Editing a minibinder against a WYL domain protein

The target is a WYL domain-containing protein from Alphaproteobacteria. Its sequence, which may cover just one domain, is: MEELICKAIQRRTRISFMYKGVRREVEPHLLGYDFRGKLTLSAWQLQGNSEEGFRNFHISEIAGIARGLIGFPRPRPGYNPNDQTIPQVVCRLGLHQVT

The binding site spans several strands, their neighbouring loops and part of a helix, and offers a mix of aromatic, polar and charged side chains. The binder is a helical miniprotein of 92 residues that starts as: MNVEEEKKRYKEGKAAALKSGKLQEFLGAKAKLLTQVIKKAKLREADPRVEELEDAVGETQGLEQLRHLDKLHALVMKMLEKKGIKEVEVNQ

Folding the sequences together gives this model.
Amino acid sequence: MEELICKAIQRRTRISFMYKGVRREVEPHLLGYDFRGKLTLSAWQLQGNSEEGFRNFHISEIAGIARGLIGFPRPRPGYNPNDQTIPQVVCRLGLHQVT
Amino acid sequence: MNVEEEKKRYKEGKAAALKSGKLQEFLGAKAKLLTQVIKKAKLREADPRVEELEDAVGETQGLEQLRHLDKLHALVMKMLEKKGIKEVEVNQ
């Protein structure tokens, strides 16, 4: 799962999955370990259990992950590539725009 | 970490972080602190609300994350007081 997510971040493609019984569609931005050692995905949620915006997901609770066909050209507003609640980054979206 | 001093530092630090716009640094520092305190004092084993709030903090960002962190911090301080623990040694 880590490799799939990092590839989606690198290629800037949407992913979808089940999380706590709700299907999510997200733009993946950062994958890393929090202080509890939980591998955590920071992503912009497009569709799910709440309003659009950044959410974190513990990848151990992700099921049925699938690649989307739709890309995203740039980081979403509020993206923090140095999120201090996720101190050990595995992979993250770059800040420069892709043209 | 001294429990009475930490209660004061949290209140003052939160106010400063909100005023300065440096909320992320505050969230990171307190998440680091609380994770160490919870582990050393075995608080996760003592009350299921600890892990529930840890998860809520870990699954949110920004002001929503701060709301959950407030609850977690308050619960942890209260549990330490109930146990008679006045200090917990942590790495800063």
């Amino acid at each position: 799962m880590e490799e799939l997510i990092c590839k989606a971040i690198q290629r800037r493609t949407r992913i979808s999955f089940m999380y706590k019984g709700v299907r999510r569609e997200v733009e993946p931005h950062l994958l890393g370990y929090d202080f509890r050692g939980k591998l955590t995905l920071s992503a912009w949620q497009l569709q799910g259990n709440s309003e659009e915006g950044f959410r974190n997901f513990h990848i151990s609770e992700i099921a049925g992950i699938a690649r989307g066909l739709i890309g995203f050209p740039r980081p979403r507003p509020g993206y923090n590539p140095n999120d201090q609640t996720i101190p050990q980054v595995v992979c993250r979206l770059g800040l420069h725009q892709v043209t | 970490m001294n429990v009475e001093e930490e209660k004061k530092r949290y209140k003052e630090g939160k106010a400063a972080a909100l005023k300065s716009g440096k909320l992320q640094e505050f969230l990171g520092a307190k998440a680091k602190l609380l994770t160490q305190v919870i582990k050393k004092a075995k608080l996760r084993e003592a009350d299921p609300r600890v892990e529930e709030l840890e998860d809520a903090v870990g699954e949110t960002q920004g002001l929503e994350q701060l709301r959950h962190l407030d609850k977690l911090h308050a619960l942890v301080m209260k549990m330490l007081e109930k146990k008679g623990i006045k200090e917990v040694e942590v790495n800063q």

Each mutant carries one edit and is compared with the working design, the best one so far. However plausible they look, the structures and binding effects here are computed and have not been measured.

What does T35Y do in the binder's second helix? It is predicted to be harmless, with no real gain, so threonine stays. Threonine rests against target F35. Tyrosine keeps that contact and reaches target R36 too, but binder A31 loses touch with F35, so the changes may offset each other.

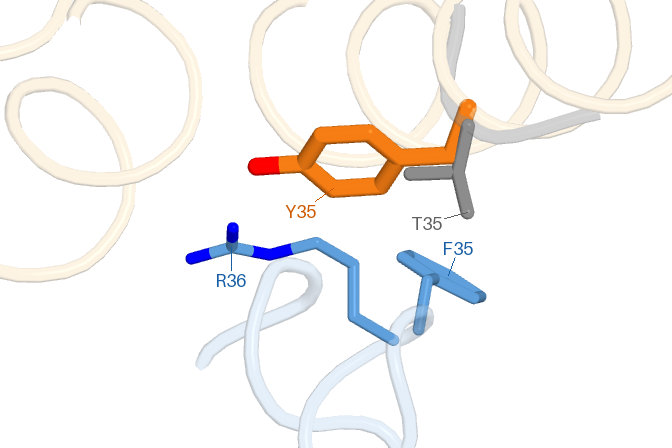
T35Y beside target F35 and R36, with the old side chain gray, the new one orange and target residues blue. The close-ups each come from a single predicted structure, whose polar contacts are dashed; a bond that most other predictions lack is treated as absent in the text.

How does E54Y fare in the third helix? It is predicted to be very harmful and is dropped. Glutamate lies along target R36 and forms a salt bridge with it. Tyrosine cannot be placed reliably, so its contacts offer no explanation, although a rigid ring may be hard to fit here.

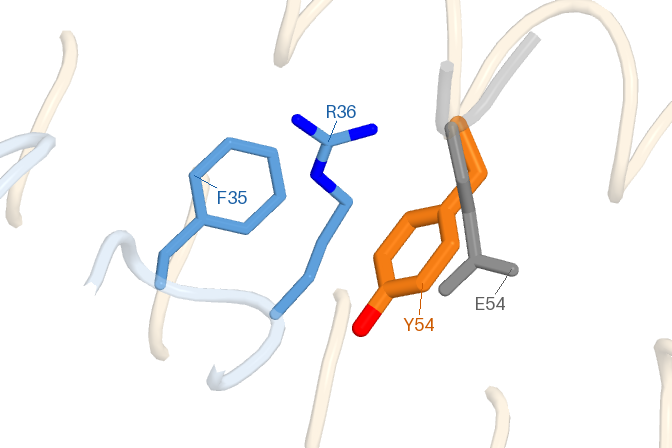
E54Y with target F35 and R36.

What follows from G58S, further along that helix? This edit is predicted to be strongly harmful. Glycine hydrogen bonds to target N56 through its backbone. Serine keeps that bond, adds others to target R36 and H58, and touches F35. Elsewhere, binder Q24 trades its bonds to target N80 and Q84 for one to D83, and binder K32 leaves F35. Making room for a side chain may shift the binder, and glycine stays.

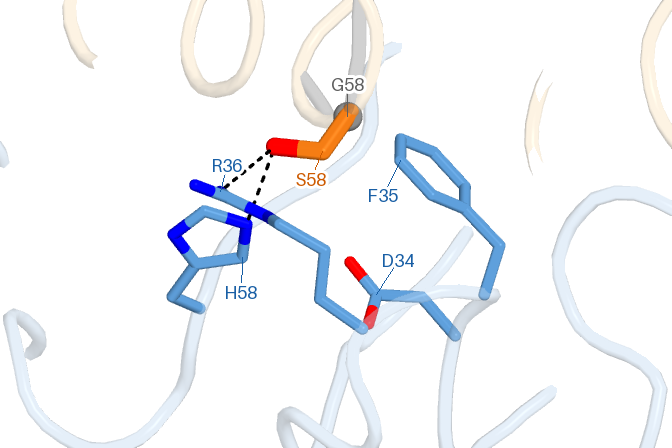
G58S among target D34, F35, R36 and H58.

And G58T at the same position? It is predicted to be harmful, though less so than serine. Threonine also keeps the backbone bond and adds hydrogen bonds to target R36 and H58, while binder D55 gains a salt bridge to target K38. These gains do not explain the result. Glycine, which is retained, may be favored for its small size or backbone freedom.

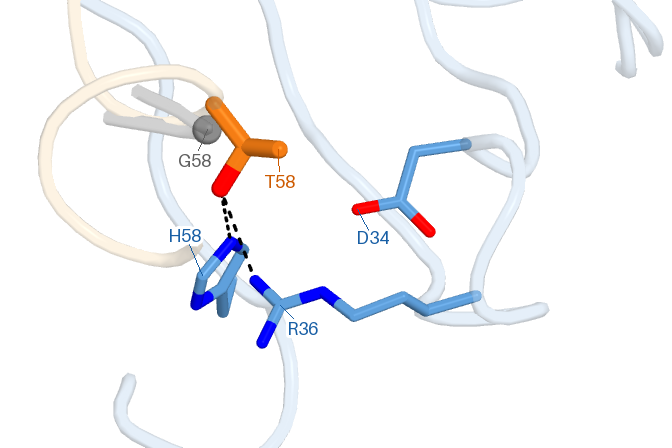
G58T near target D34, R36 and H58.

What comes of K32W in the second helix? The mutant is predicted to be harmful to binding and is set aside. Lysine lies against target F35, whereas tryptophan only grazes it. Binder T35 also loses that ring, and binder Q24 loses its bonds to target N80 and Q84. Although binder V57 now reaches F35, the bulky indole seems to unsettle the second helix.

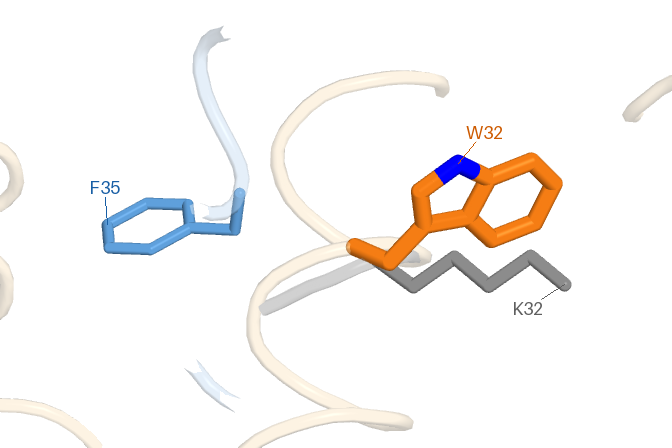
K32W next to target F35.

How does the binder respond to T35A? The edit is predicted to be very harmful, so threonine remains. Alanine scarcely reaches target F35. Binder K32 loses the ring as binder V57 meets it, and binder Q24 loses its bond to the backbone of target Q84. Position 35 probably needs more than a methyl group to support this patch.

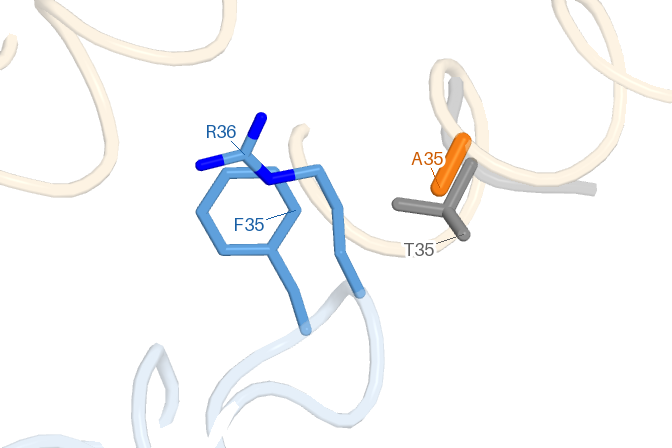
T35A with target F35 and R36.

What is the effect of Q61E, in the loop after the third helix? It is predicted to be severely harmful and is discarded. Glutamine hydrogen bonds to target S42 and N56 and lies against F54 and N56. Glutamate keeps the S42 bond but loses the N56 bond and the F54 contact. The likely reasons are that its carboxylate cannot donate a hydrogen bond and that it brings negative charge near target D83.

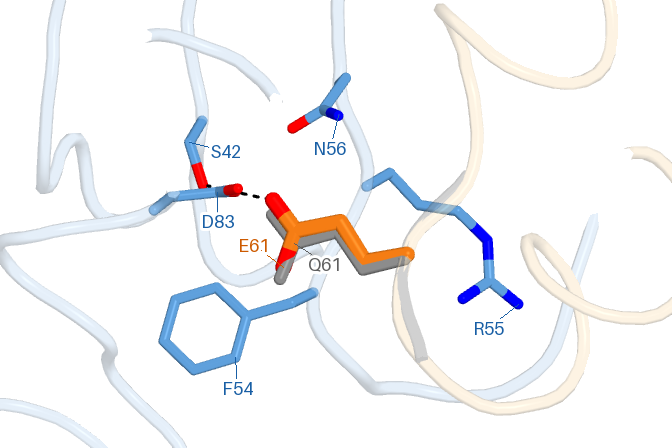
Q61E among target S42, F54, R55, N56 and D83.

What happens with A31M in the second helix? It is predicted to be helpful, and this mutant becomes the working design. Both side chains touch target F35, but long, flexible methionine may fit the ring more closely. Binder E25 also gains contact with target Q84. The improvement comes even though binder Q24 loses its bond to target N80 and binder E64 its salt bridge to target R55.

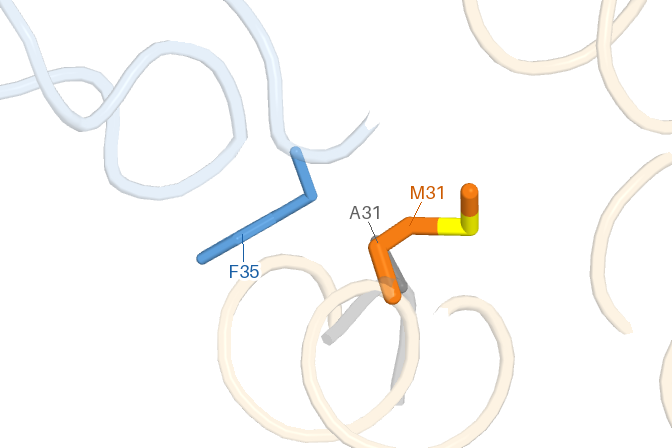
A31M beside target F35.

What does the charge reversal E59R do at the end of the third helix? It is predicted to be very harmful, and glutamate stays. Glutamate hydrogen bonds to target Y19, nestles against Y19 and H58, and forms a salt bridge with K20, while its backbone pairs with that of target N56. Arginine has no dependable modelled position. A longer, positive side chain plausibly suits Y19 and K20 poorly, even with acidic target E61 nearby.

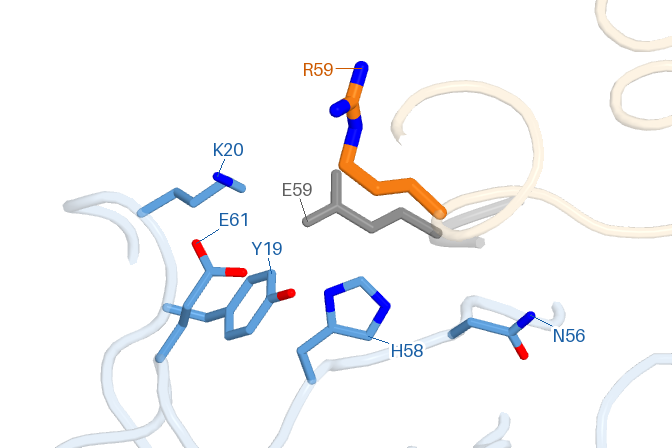
E59R with target Y19, K20, N56, H58 and E61.

How does K32Q compare with the working design? It is predicted to be harmful, so lysine is kept. Glutamine touches target F35 as lysine does, and no other contact changes, which leaves the loss unexplained. Lysine's long hydrocarbon stem or its charge may matter.

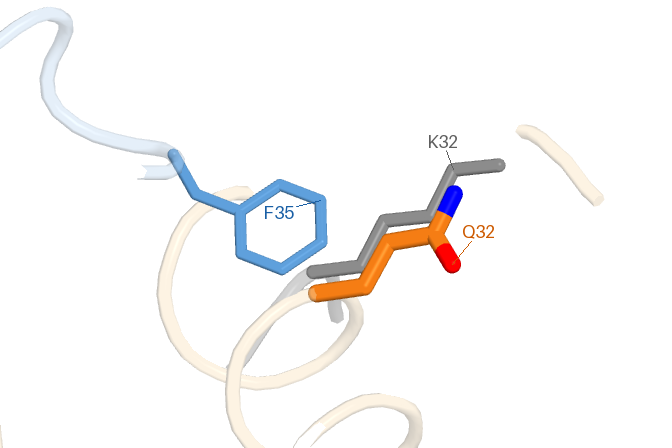
K32Q next to target F35.

What about Q61L in the binder's loop? This edit is predicted to be strongly harmful and is not kept. Leucine lies against target F54, R55 and N56, but cannot make glutamine's hydrogen bonds to S42 and N56. Neighbouring binder T60 also loses its backbone bond to N56. Nonpolar contact apparently cannot replace this polar network.

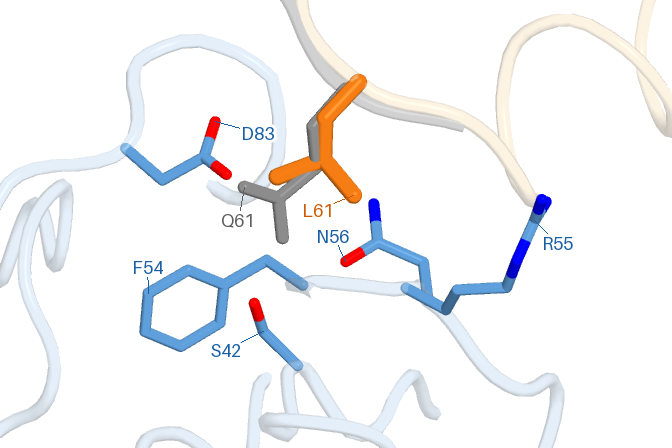
Q61L among target S42, F54, R55, N56 and D83.

Where does G58L lead? It is predicted to be very harmful, and glycine again stays. Leucine keeps the backbone bond to target N56 and presses against target D34 and R36, but binder E59 no longer rests against target Y19. Small polar, branched and larger nonpolar replacements have all done worse, which suggests that this spot is best left without a side chain.

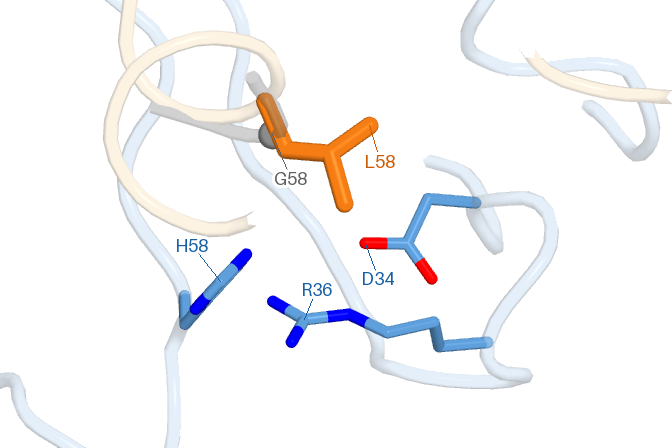
G58L near target D34, R36 and H58.

What does T35V change? It is predicted to be harmless but no improvement, so the working design stands. Valine has nearly threonine's shape and touches target F35 as well as R36, while binder M31 loses contact with F35. Taken with tyrosine and alanine, this suggests that sufficient bulk matters more here than a hydroxyl.

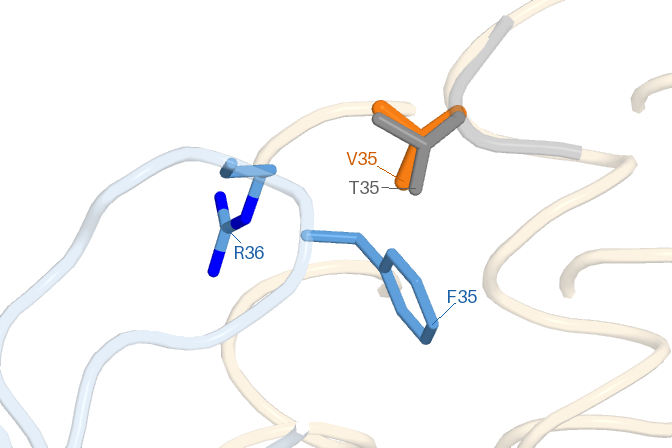
T35V with target F35 and R36.

How does Q61K turn out? It is predicted to be harmful, so glutamine remains. Lysine preserves the hydrogen bonds to target S42 and N56 and the contact with F54, and adds a salt bridge to target D83. The contacts do not account for the decline, though the preserved bonds may be why it costs less than glutamate or leucine.

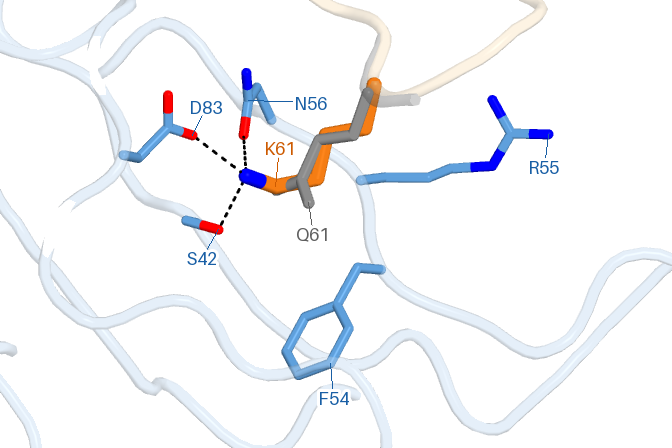
Q61K among target S42, F54, R55, N56 and D83.

What results from Q24N in the second helix? It is predicted to be helpful and joins A31M in the working design. Before the edit, glutamine touches and hydrogen bonds to target D83. Asparagine bonds to target D83, N80 and the backbone of Q84, although binder E25 loses its contact with Q84. The shorter side chain seems to place the amide better for this polar loop.

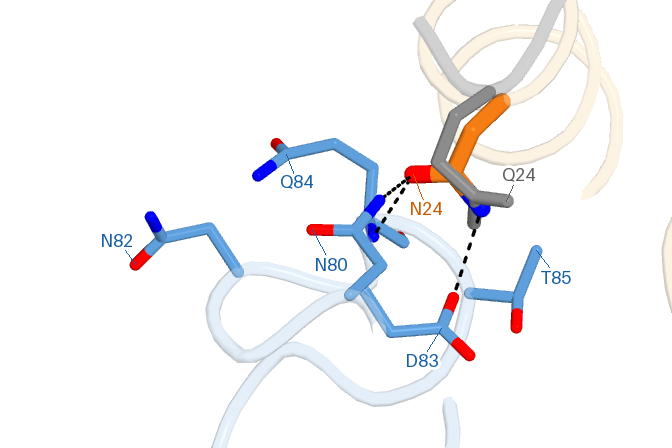
Q24N beside target N80, N82, D83, Q84 and T85.

What does E64D do in the fourth helix? It is predicted to be neutral, and glutamate is kept. In the current working design, glutamate forms a salt bridge with target R55, while the shorter aspartate makes no lasting contact with the target. That bridge therefore appears to contribute little.

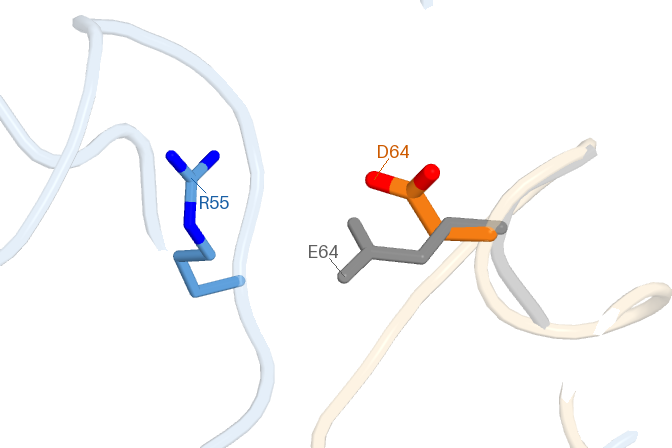
E64D with target R55.

How does E54L fare? It is predicted to be harmless, without enough benefit to be adopted. Leucine gives up the salt bridge to target R36 but still lies along that residue and hydrogen bonds to it through the backbone. Binder E51 now forms a salt bridge to R36. This compensation may explain why leucine is tolerated where tyrosine is not.

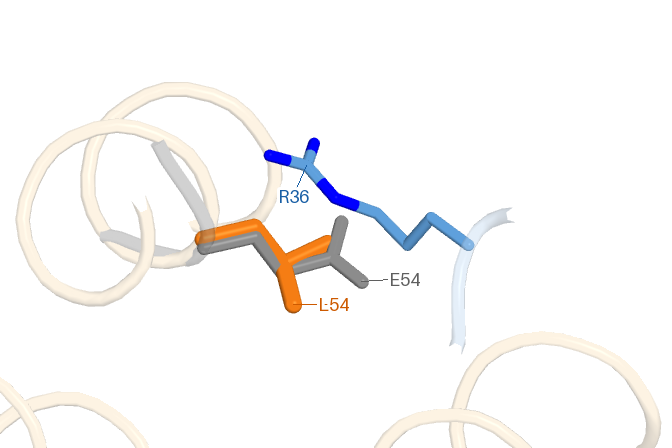
E54L next to target R36.

What comes of L27I in the second helix? The edit is predicted to make little difference, and leucine stays. Leucine only brushes target T85, whereas isoleucine sits against it, and binder N24 gains closer contact with target D83. The extra contact seems to be worth little here.

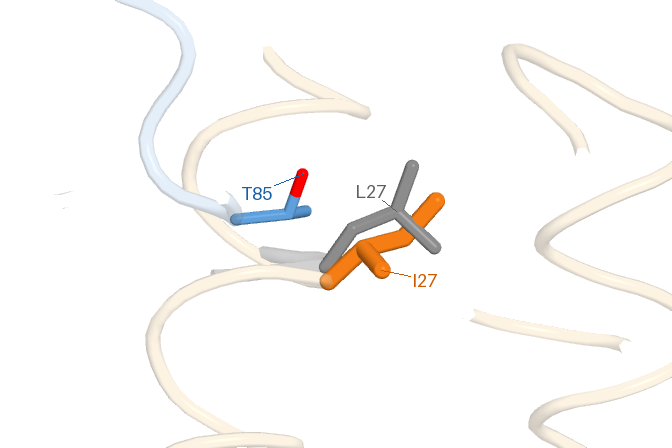
L27I beside target T85.

What is the effect of E51H in the third helix? It is predicted to be harmless, bringing no clear gain, and is not carried forward. Glutamate and histidine both just skim target R36. Elsewhere, binder M31 reaches target T85, and binder D55 comes near the like charge of target E61. These changes may be minor or may cancel.

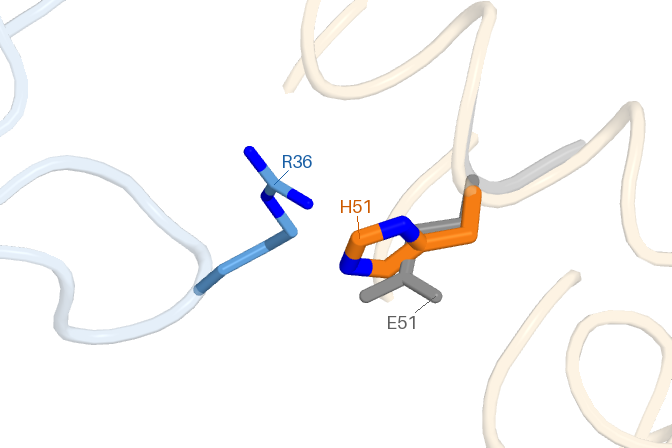
E51H with target R36.

The best design overall carries A31M and Q24N. It is predicted to bind far better than the starting design, and its interface is modelled with confidence. Its sequence is: MNVEEEKKRYKEGKAAALKSGKLNEFLGAKMKLLTQVIKKAKLREADPRVEELEDAVGETQGLEQLRHLDKLHALVMKMLEKKGIKEVEVNQ

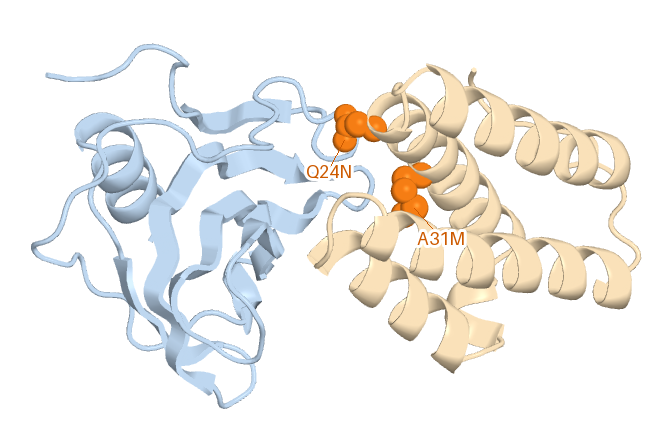
The final complex, with the target pale blue, the binder pale orange and the side chains changed by A31M and Q24N as orange spheres.

Against this target, the predictions favor a binder whose residues 58 to 61 fit closely around target N56 through backbone and side-chain hydrogen bonds. That means glycine at 58, glutamate at 59 facing target Y19 and K20, and neutral glutamine at 61 bonding to target S42 and N56. Around target F35, they favor methionine at binder position 31, lysine at 32 and something at least as large as threonine or valine at 35. Asparagine at binder position 24 suits the target loop from N80 to Q84.

Beside target R36, binder position 54 accepts glutamate or leucine, and positions 27, 51 and 64 tolerate the replacements tried. The predictions argue against adding a side chain at binder position 58, reversing the charge at 59, replacing the amide at 61, shrinking 35 to alanine, or putting an aromatic ring at 32 or 54, even when such an edit brings new contacts.